# Mutations in a minibinder designed against a PadR family transcriptional regulator

The target is a PadR family transcriptional regulator from Bacillales.

Target sequence: MMKGIIDGCLLSIINEKEVYGYELAEQLEAYGFEAFSEGTIYPLLLRMQKEELVTSTLRKSTAGPKRKYYSLTKKGEEELAQFKSRWTLLEANVNRVLQKKTKGE

Starting minibinder sequence: MTAIEFIVEQAKKFKNGELEPIPENLDKVRAEAAELAKGENFELYFNGMEYMDGAVESGDFPDFDEDAEYFLKKQ

Co-folded model of the target and the binder:
């Protein structure tokens, strides 16, 4: 369940700007995804790269060694748009179930 | 041997042509590095793995000695 959601979150973060992988882990942690950030993210990024949703380049960072930076492909942008649509519908449906009122209310 | 020491060693082998950059070899290196990284500085391991994969994917290891020194000094 969380894997599909984390994929969409990663695409959204990468869409904002080109980032390197540990920076993605830090941003997910900041959003509250601690349980899935460090041990889960690199396999997801490798899969997303293999599926051509993202592309990467090794290049110089502002500090330290060269790092692998990620950006979205056109396919990745399309997948992000579809994820946003699916999430909006899912959220609305779940909210209706959780907030349904008792009969006569 | 620490995960980052192993990663740097394997990256050097890829750079020197001692290890072919085929999926099987990369998967073996990634699996061993992940096992070694348990209980270690995860940030250093993660950055090291991305460095190695990125360099192999590009087919170019510019400034390898400087980058390797950074990784090994940080542990």
């Amino acid at each position: 369940m969380m894997k599909g959601i984390i994929d969409g979150c990663l695409l959204s973060i990468i869409n904002e700007k080109e980032v390197y992988g540990y920076e993605l882990a830090e941003q997910l942690e900041a959003y509250g995804f601690e349980a899935f950030s460090e041990g889960t993210i690199y396999p997801l990024l490798l899969r997303m790269q293999k599926e051509e949703l993202v592309t990467s380049t090794l290049r110089k960072s502002t500090a330290g060694p060269k790092r692998k930076y990620y950006s979205l492909t056109k396919k990745g942008e399309e997948e992000l748009a579809q994820f946003k649509s699916r999430w909006t519908l899912l959220e609305a449906n779940v909210n209706r179930v959780l907030q349904k009122k008792t009969k006569g209310e | 041997m620490t995960a980052i020491e192993f990663i740097v060693e394997q990256a050097k082998k890829f750079k020197n042509g001692e290890l072919e950059p085929i999926p099987e070899n990369l998967d073996k290196v990634r699996a061993e590095a992940a096992e070694l990284a348990k209980g270690e500085n995860f940030e250093l391991y993660f950055n090291g793995m991305e460095y190695m994969d990125g360099a192999v994917e590009s087919g170019d290891f510019p400034d390898f000695d400087e980058d390797a020194e950074y990784f090994l000094k940080k542990q």

All structures, and every gain, loss or lack of effect described here, are computed rather than measured.

## 1. Binder position 54

Relative to the starting design, isoleucine in place of Gly54 makes the binder a poorer predicted partner for the target. The glycine, in helix 3, only grazes target Leu58 and Lys68. Isoleucine rests against both, but binder Asn47 and Glu50 lose their hydrogen bonds to target Arg67 and the Gly21 backbone, respectively. The added bulk may shift the helix. The starting sequence remains the working design.

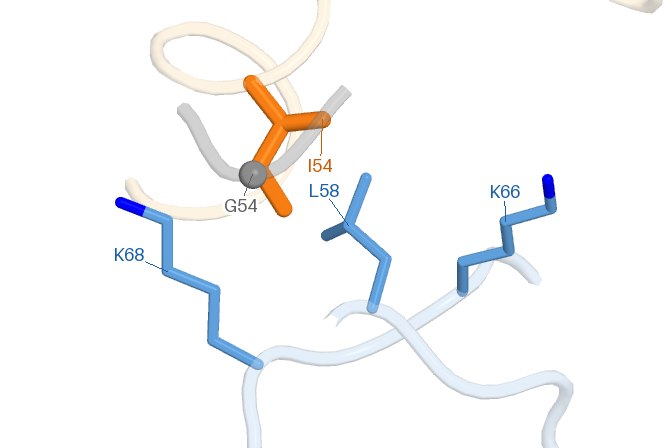
Isoleucine (orange) in place of Gly54 (gray), with target Leu58, Lys66 and Lys68 (blue). In every panel, a dashed line is a polar contact in that particular model; a bond that most other predictions lack is treated as absent in the text.

## 2. Binder position 57

With arginine in place of Glu57, predicted engagement of the target persists essentially unchanged. This helix 3 glutamate hydrogen-bonds to target Gln49 and forms a salt bridge with target Lys68. Arginine merely leans on Gln49 and brings a like charge near Lys68. Binder Glu50 and Asp53 now pair with that lysine, which may compensate, although several hydrogen bonds disappear. Glu57 is retained.

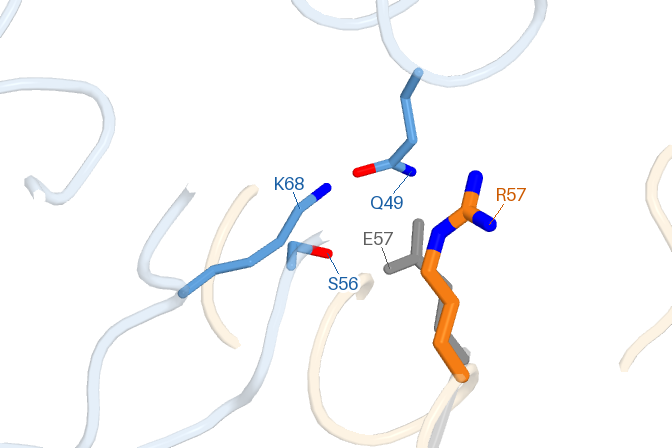
Arginine in place of Glu57, with target Gln49, Ser56 and Lys68.

## 3. Binder position 51

This design carries isoleucine in place of Tyr51. Predicted affinity worsens sharply. The tyrosine extends from helix 3 to lie against target Leu58 and Lys66, whereas the variant cannot be placed reliably on the target. A shorter, branched side chain may be unable to cover the same surface. Tyr51 stays.

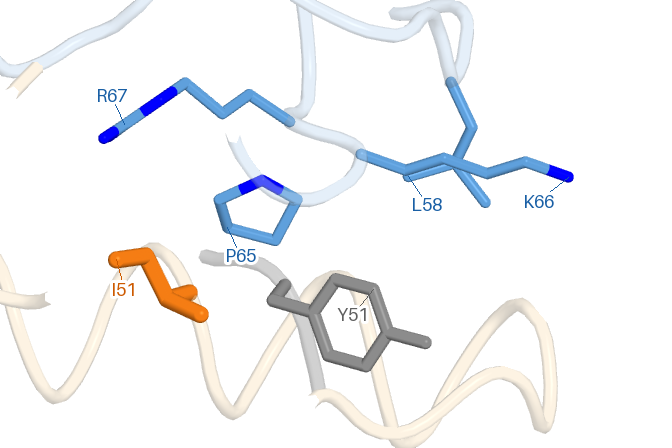
Isoleucine in place of Tyr51, with target Leu58, Pro65, Lys66 and Arg67.

## 4. Binder positions 50 and 62

The variant with glycine in place of Glu50 and isoleucine in place of Pro62 is expected to lose much of its affinity. In the working design, Glu50 of helix 3 lies against target Tyr42, Lys68 and Tyr70 and hydrogen-bonds to that Tyr70 and the Gly21 backbone. Pro62, in a binder loop, touches target Lys66 and bonds to it through the backbone.

No dependable complex emerges for the variant. Glycine removes a well-connected side chain and can destabilize a helix, but the two effects cannot be separated. Neither mutation is kept.

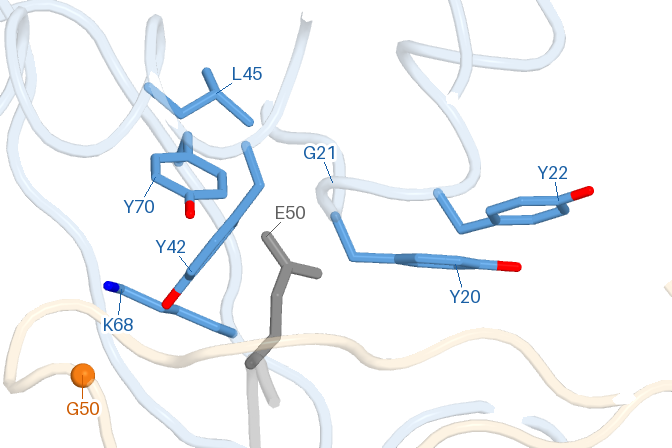
Glycine in place of Glu50, laid onto the earlier design's pose, with target Gly21, Tyr42, Lys68 and Tyr70.

## 5. Binder position 71

Leucine in place of Phe71 yields a binder predicted to be about equivalent to the working design. Both side chains reach from helix 4 to target Pro65, suggesting that this nonpolar contact does not require a ring. Nearby, a hydrogen bond to target Lys66 from binder Pro62 gives way to one from binder Asp67. Phe71 is retained.

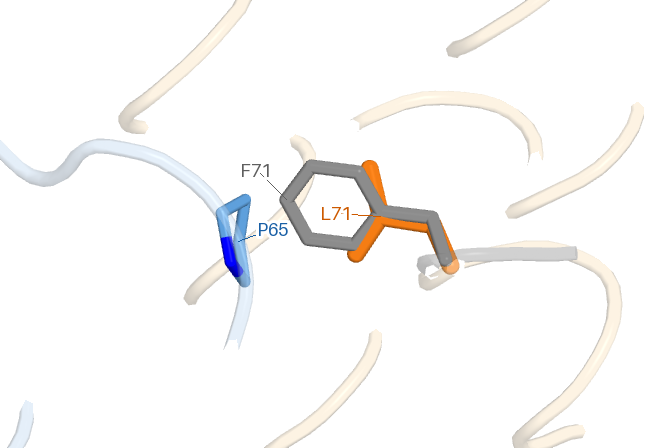
Leucine in place of Phe71, with target Pro65.

## 6. Binder positions 46 and 47

With proline in place of Phe46 and aspartate in place of Asn47, predicted engagement wanes steeply. Phe46 ordinarily nestles among target Gly21, Tyr22, Ile41 and Tyr42, while Asn47 hydrogen-bonds to target Arg67. The variant's position on the target is unresolved. Proline both removes the aromatic ring and is likely to distort helix 3, though this design does not isolate it. Both mutations are discarded.

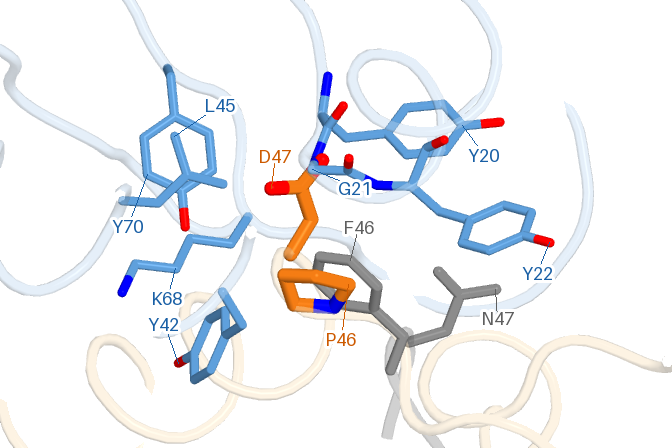
Proline in place of Phe46 and aspartate in place of Asn47, laid onto the earlier design's pose, with target Gly21, Tyr22 and Tyr42.

## 7. Binder positions 67 and 70

This design combines asparagine in place of Asp67 with lysine in place of Tyr70. Predicted affinity falls greatly. Both original residues lie in helix 4 and face a target loop: the aspartate touches Pro65 and pairs with Lys66, and the tyrosine covers Gly64 and Pro65. No credible binding arrangement is found for the variant. Losing an acid, losing a ring or adding positive charge near this basic loop could each contribute. The working design is unchanged.

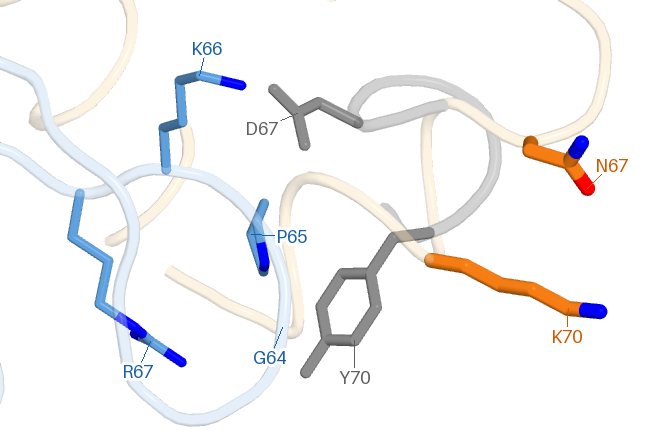
Asparagine in place of Asp67 and lysine in place of Tyr70, laid onto the earlier design's pose, with target Gly64, Pro65 and Lys66.

## 8. Binder position 51

The variant with valine in place of Tyr51 is expected to lose a great deal of affinity. As with isoleucine, the tyrosine's contacts with target Leu58 and Lys66 give way to an uncertain placement. Valine is shorter still, and hydrophobic character alone appears insufficient here. Tyr51 is kept.

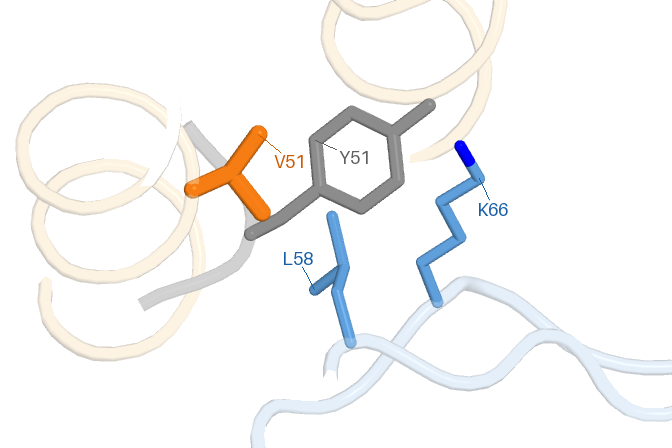
Valine in place of Tyr51, with target Leu58 and Lys66.

## 9. Binder positions 30 and 57

Glutamine in place of both Arg30 and Glu57 makes a poorer binder than the working design in the prediction. Arg30, in helix 2, normally rests on target Leu46, and Glu57 engages target Gln49 and Lys68. Glutamine is shorter than arginine and cannot form glutamate's salt bridge, but the modelled complex is too uncertain to show what is lost. Arginine was tolerated at position 57, so the missing acid alone is an unlikely explanation. Neither mutation is adopted.

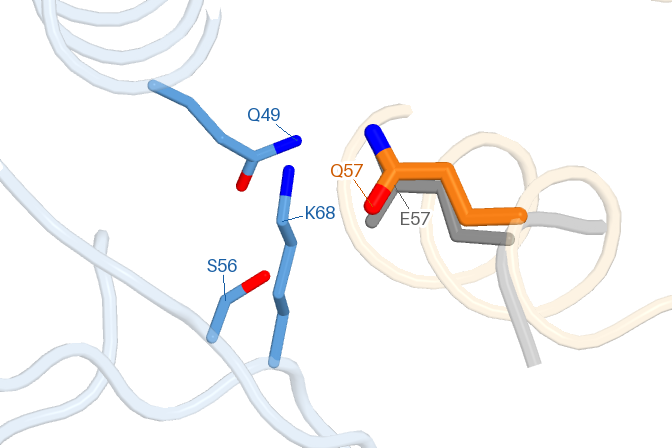
Glutamine in place of Glu57, with target Gln49, Ser56 and Lys68.

## 10. Binder position 55

With arginine in place of Ala55, computed engagement holds about steady. The helix 3 alanine brushes target Leu58, and arginine makes only glancing contact with Leu58 and Lys66. Binder Tyr51 trades target Leu58 for Pro65, and the hydrogen bonds to target Arg67 and Gly21 lapse. The long side chain is probably accommodated because it lies at the interface's edge. Ala55 stays.

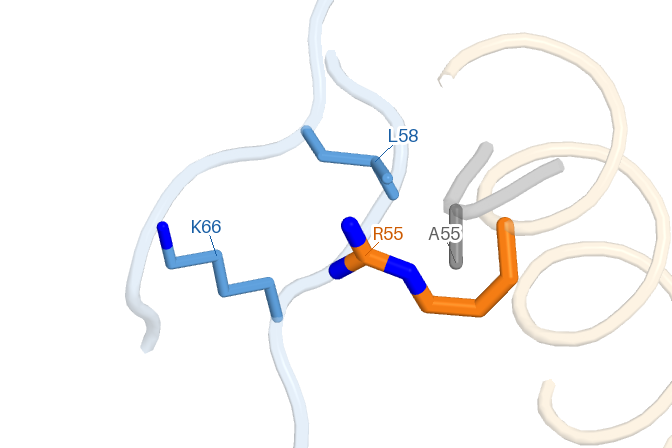
Arginine in place of Ala55, with target Leu58 and Lys66.

## 11. Binder positions 12 and 62

This design carries arginine in place of Lys12 and serine in place of Pro62. Predicted affinity improves. Position 12, in helix 1, has no persistent target contact with either residue. In the loop, serine hydrogen-bonds to target Lys66, which proline had engaged through its backbone and by packing.

Binder Asp60 gains a salt bridge to that lysine and binder Asp63 settles against it, while binder Asp67 loses its salt bridge. A more flexible loop may arrange its acids better around the positive charge, but neither mutation is tested alone. Both enter the new working design.

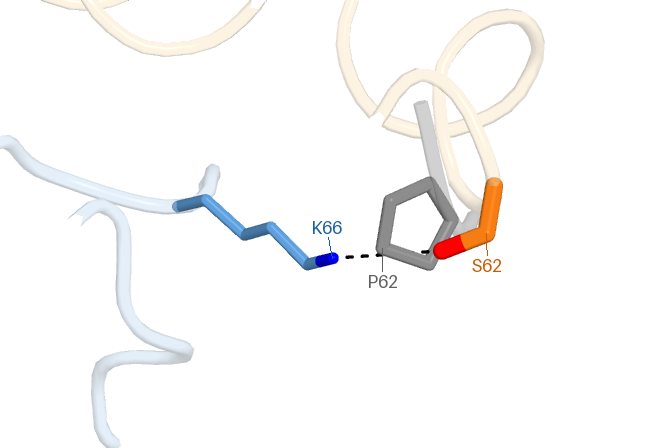
Serine in place of Pro62, with target Lys66.

## 12. Binder position 42

The variant with tyrosine in place of Phe42 is expected to gain substantially in affinity. The helix 3 phenylalanine lies against target Tyr22, Ser37, Glu38 and Gly39. Tyrosine keeps the contacts with Glu38 and Gly39 and adds a hydrogen bond to the Glu38 backbone, plausibly anchoring the ring through its hydroxyl.

Binder Arg30 also gains a hydrogen bond to the target's own Tyr42, and binder Phe46 reaches target Leu45, although binder Glu50 loses its bond to target Gly21. The mutation joins the working design.

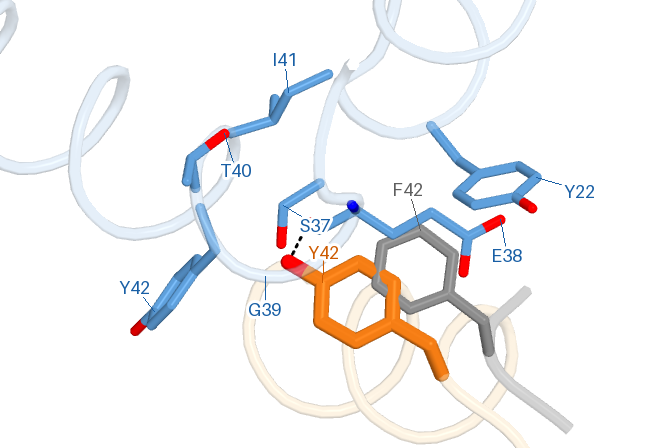
Tyrosine in place of Phe42, with target Tyr22, Ser37, Glu38 and Gly39.

## 13. Binder positions 57 and 67

Relative to the working design, valine in place of Glu57 with asparagine in place of Asp67 makes a far poorer predicted binder. Valine cannot reproduce the glutamate's polar bonds to target Gln49 and Lys68. Asp67 now simply touches target Pro65, but replacing it removes further negative charge opposite a basic surface. The variant has no trustworthy placement, and the loss cannot be assigned to either mutation. Both are dropped.

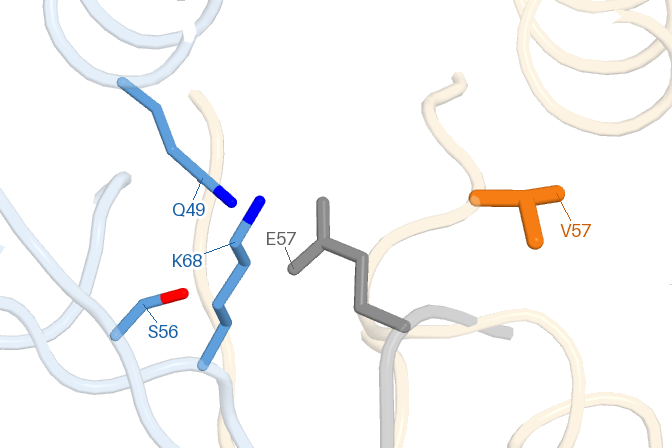
Valine in place of Glu57, laid onto the earlier design's pose, with target Gln49, Ser56 and Lys68.

## 14. Binder position 54

With methionine in place of Gly54, predicted engagement weakens greatly. Methionine presses against target Leu58 and Lys68, which glycine scarcely reaches. However, binder Tyr51 moves from target Lys66 to Pro65, and binder Glu57 loses its bonds to target Gln49 and Lys68. Together with the isoleucine result, this suggests that glycine lets helix 3 approach the target's strands closely. Gly54 is retained.

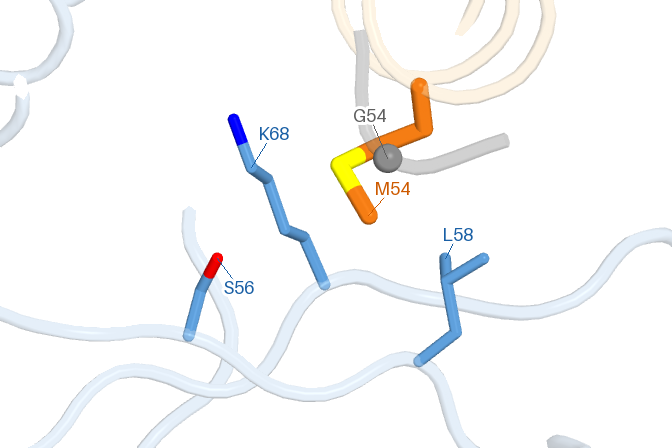
Methionine in place of Gly54, with target Ser56, Leu58 and Lys68.

## 15. Binder position 51

This design has phenylalanine in place of Tyr51. Predicted affinity drops sharply. Tyrosine lies against target Lys66, whereas phenylalanine only skims it. Binder Asp63 loses its salt bridge to that lysine, and binder Arg30 its hydrogen bond to target Tyr42. A ring alone appears insufficient, yet the hydroxyl shows no hydrogen bond to the target, so the contacts do not fully explain the loss. Tyr51 remains.

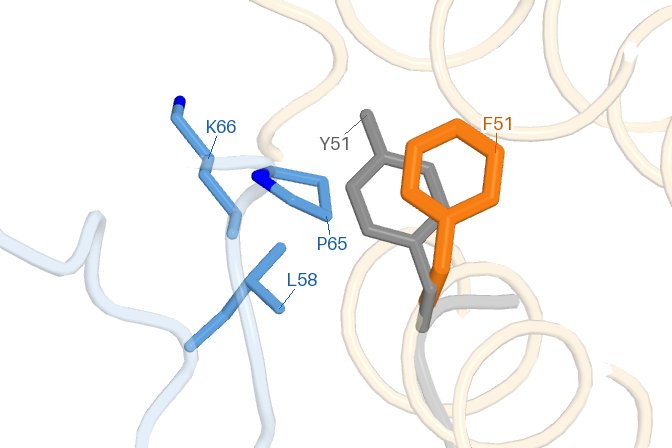
Phenylalanine in place of Tyr51, with target Leu58, Pro65 and Lys66.

## 16. Binder positions 43 and 66

The variant with tryptophan in place of Glu43 and arginine in place of Glu66 is expected to keep roughly the affinity of the working design. Glu43, in helix 3, touches target Tyr22 and sits near the like-charged target Glu26. Tryptophan removes that charge and spreads across target Tyr22, Ala25, Glu29 and Ser37, but binder Phe46 loses contact with Tyr22, perhaps offsetting the gain. In helix 4, arginine grazes target Gly64, where the glutamate had no lasting contact. Neither mutation is carried forward.

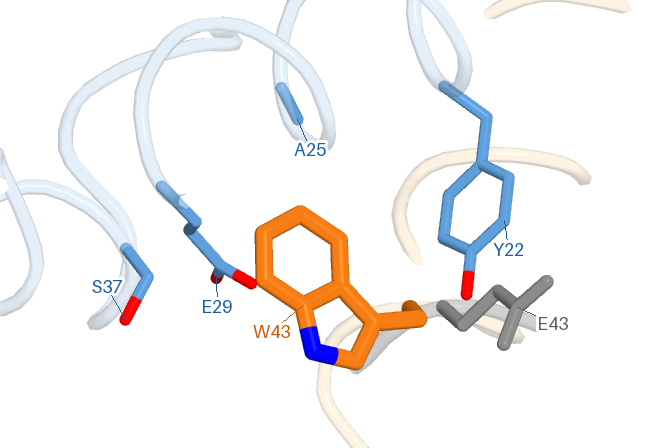
Tryptophan in place of Glu43, with target Tyr22, Ala25, Glu29 and Ser37.

## 17. Binder position 47

Aspartate in place of Asn47 gives a binder predicted to be about equivalent to the working design. The asparagine now has only marginal contact with target Tyr22 and Arg67. Aspartate forms a salt bridge with Arg67, and binder Asp63 gains one with target Lys60, while binder Tyr42 no longer rests on target Glu38. Such ion pairs may gain little over solvation by water. This tolerance points to proline as the likelier cause of the loss in design 6, although the backgrounds differ. Asn47 is kept.

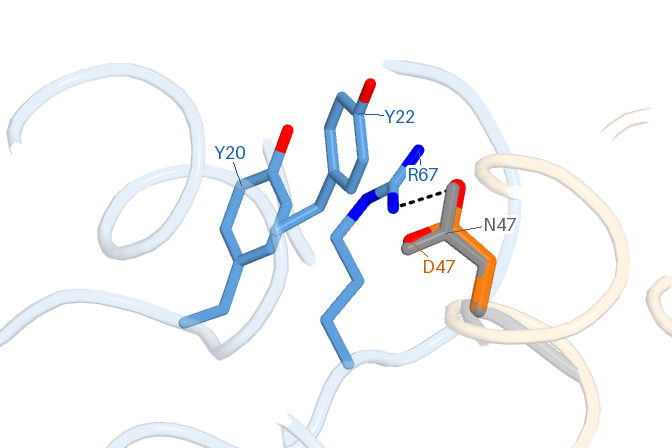
Aspartate in place of Asn47, with target Tyr20, Tyr22 and Arg67.

## The final design and what the predictions favor

Design 12 is the best overall, with a confidently modelled interface and far better predicted binding than the starting design. It carries arginine in place of Lys12, tyrosine in place of Phe42 and serine in place of Pro62.

Final sequence: MTAIEFIVEQARKFKNGELEPIPENLDKVRAEAAELAKGENYELYFNGMEYMDGAVESGDFSDFDEDAEYFLKKQ

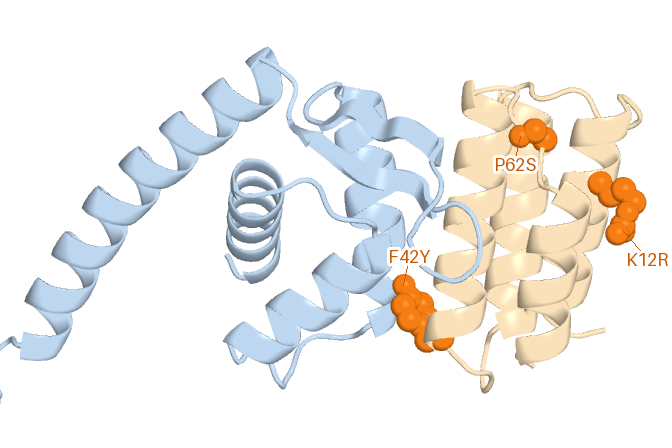
The final complex, with the target pale blue, the binder pale orange and the side chains that differ from the start as orange spheres.

The predictions favor an interface built around binder helix 3. Position 42 prefers tyrosine, which can bond to the target's Glu38 backbone. Position 51 needs tyrosine beside target Lys66, and position 54 does best as glycine. Binder Phe46 supplies a ring among target Gly21, Tyr22, Ile41, Tyr42 and Leu45. Binder Arg30 and Asp53 hydrogen-bond to target Tyr42, and binder Glu50 to target Tyr70. These last four binder residues look worth preserving, though none is mutated alone.

Around target Lys66, the favored design offers a polar, acidic loop of Asp60, Ser62 and Asp63. Binder Tyr70 and Phe71 cover target Pro65, with leucine serving about as well at position 71. Binder positions 43, 47, 55, 57 and 66 each tolerate a substitution without a clear benefit.

The predictions argue against bulk at position 54, against isoleucine, valine or phenylalanine at 51, and probably against proline within helix 3. Paired mutations that remove Glu50 or Asp67 also fare badly. Extra packing or an extra salt bridge is not enough by itself, and appears most useful when it leaves the main neighboring contacts intact.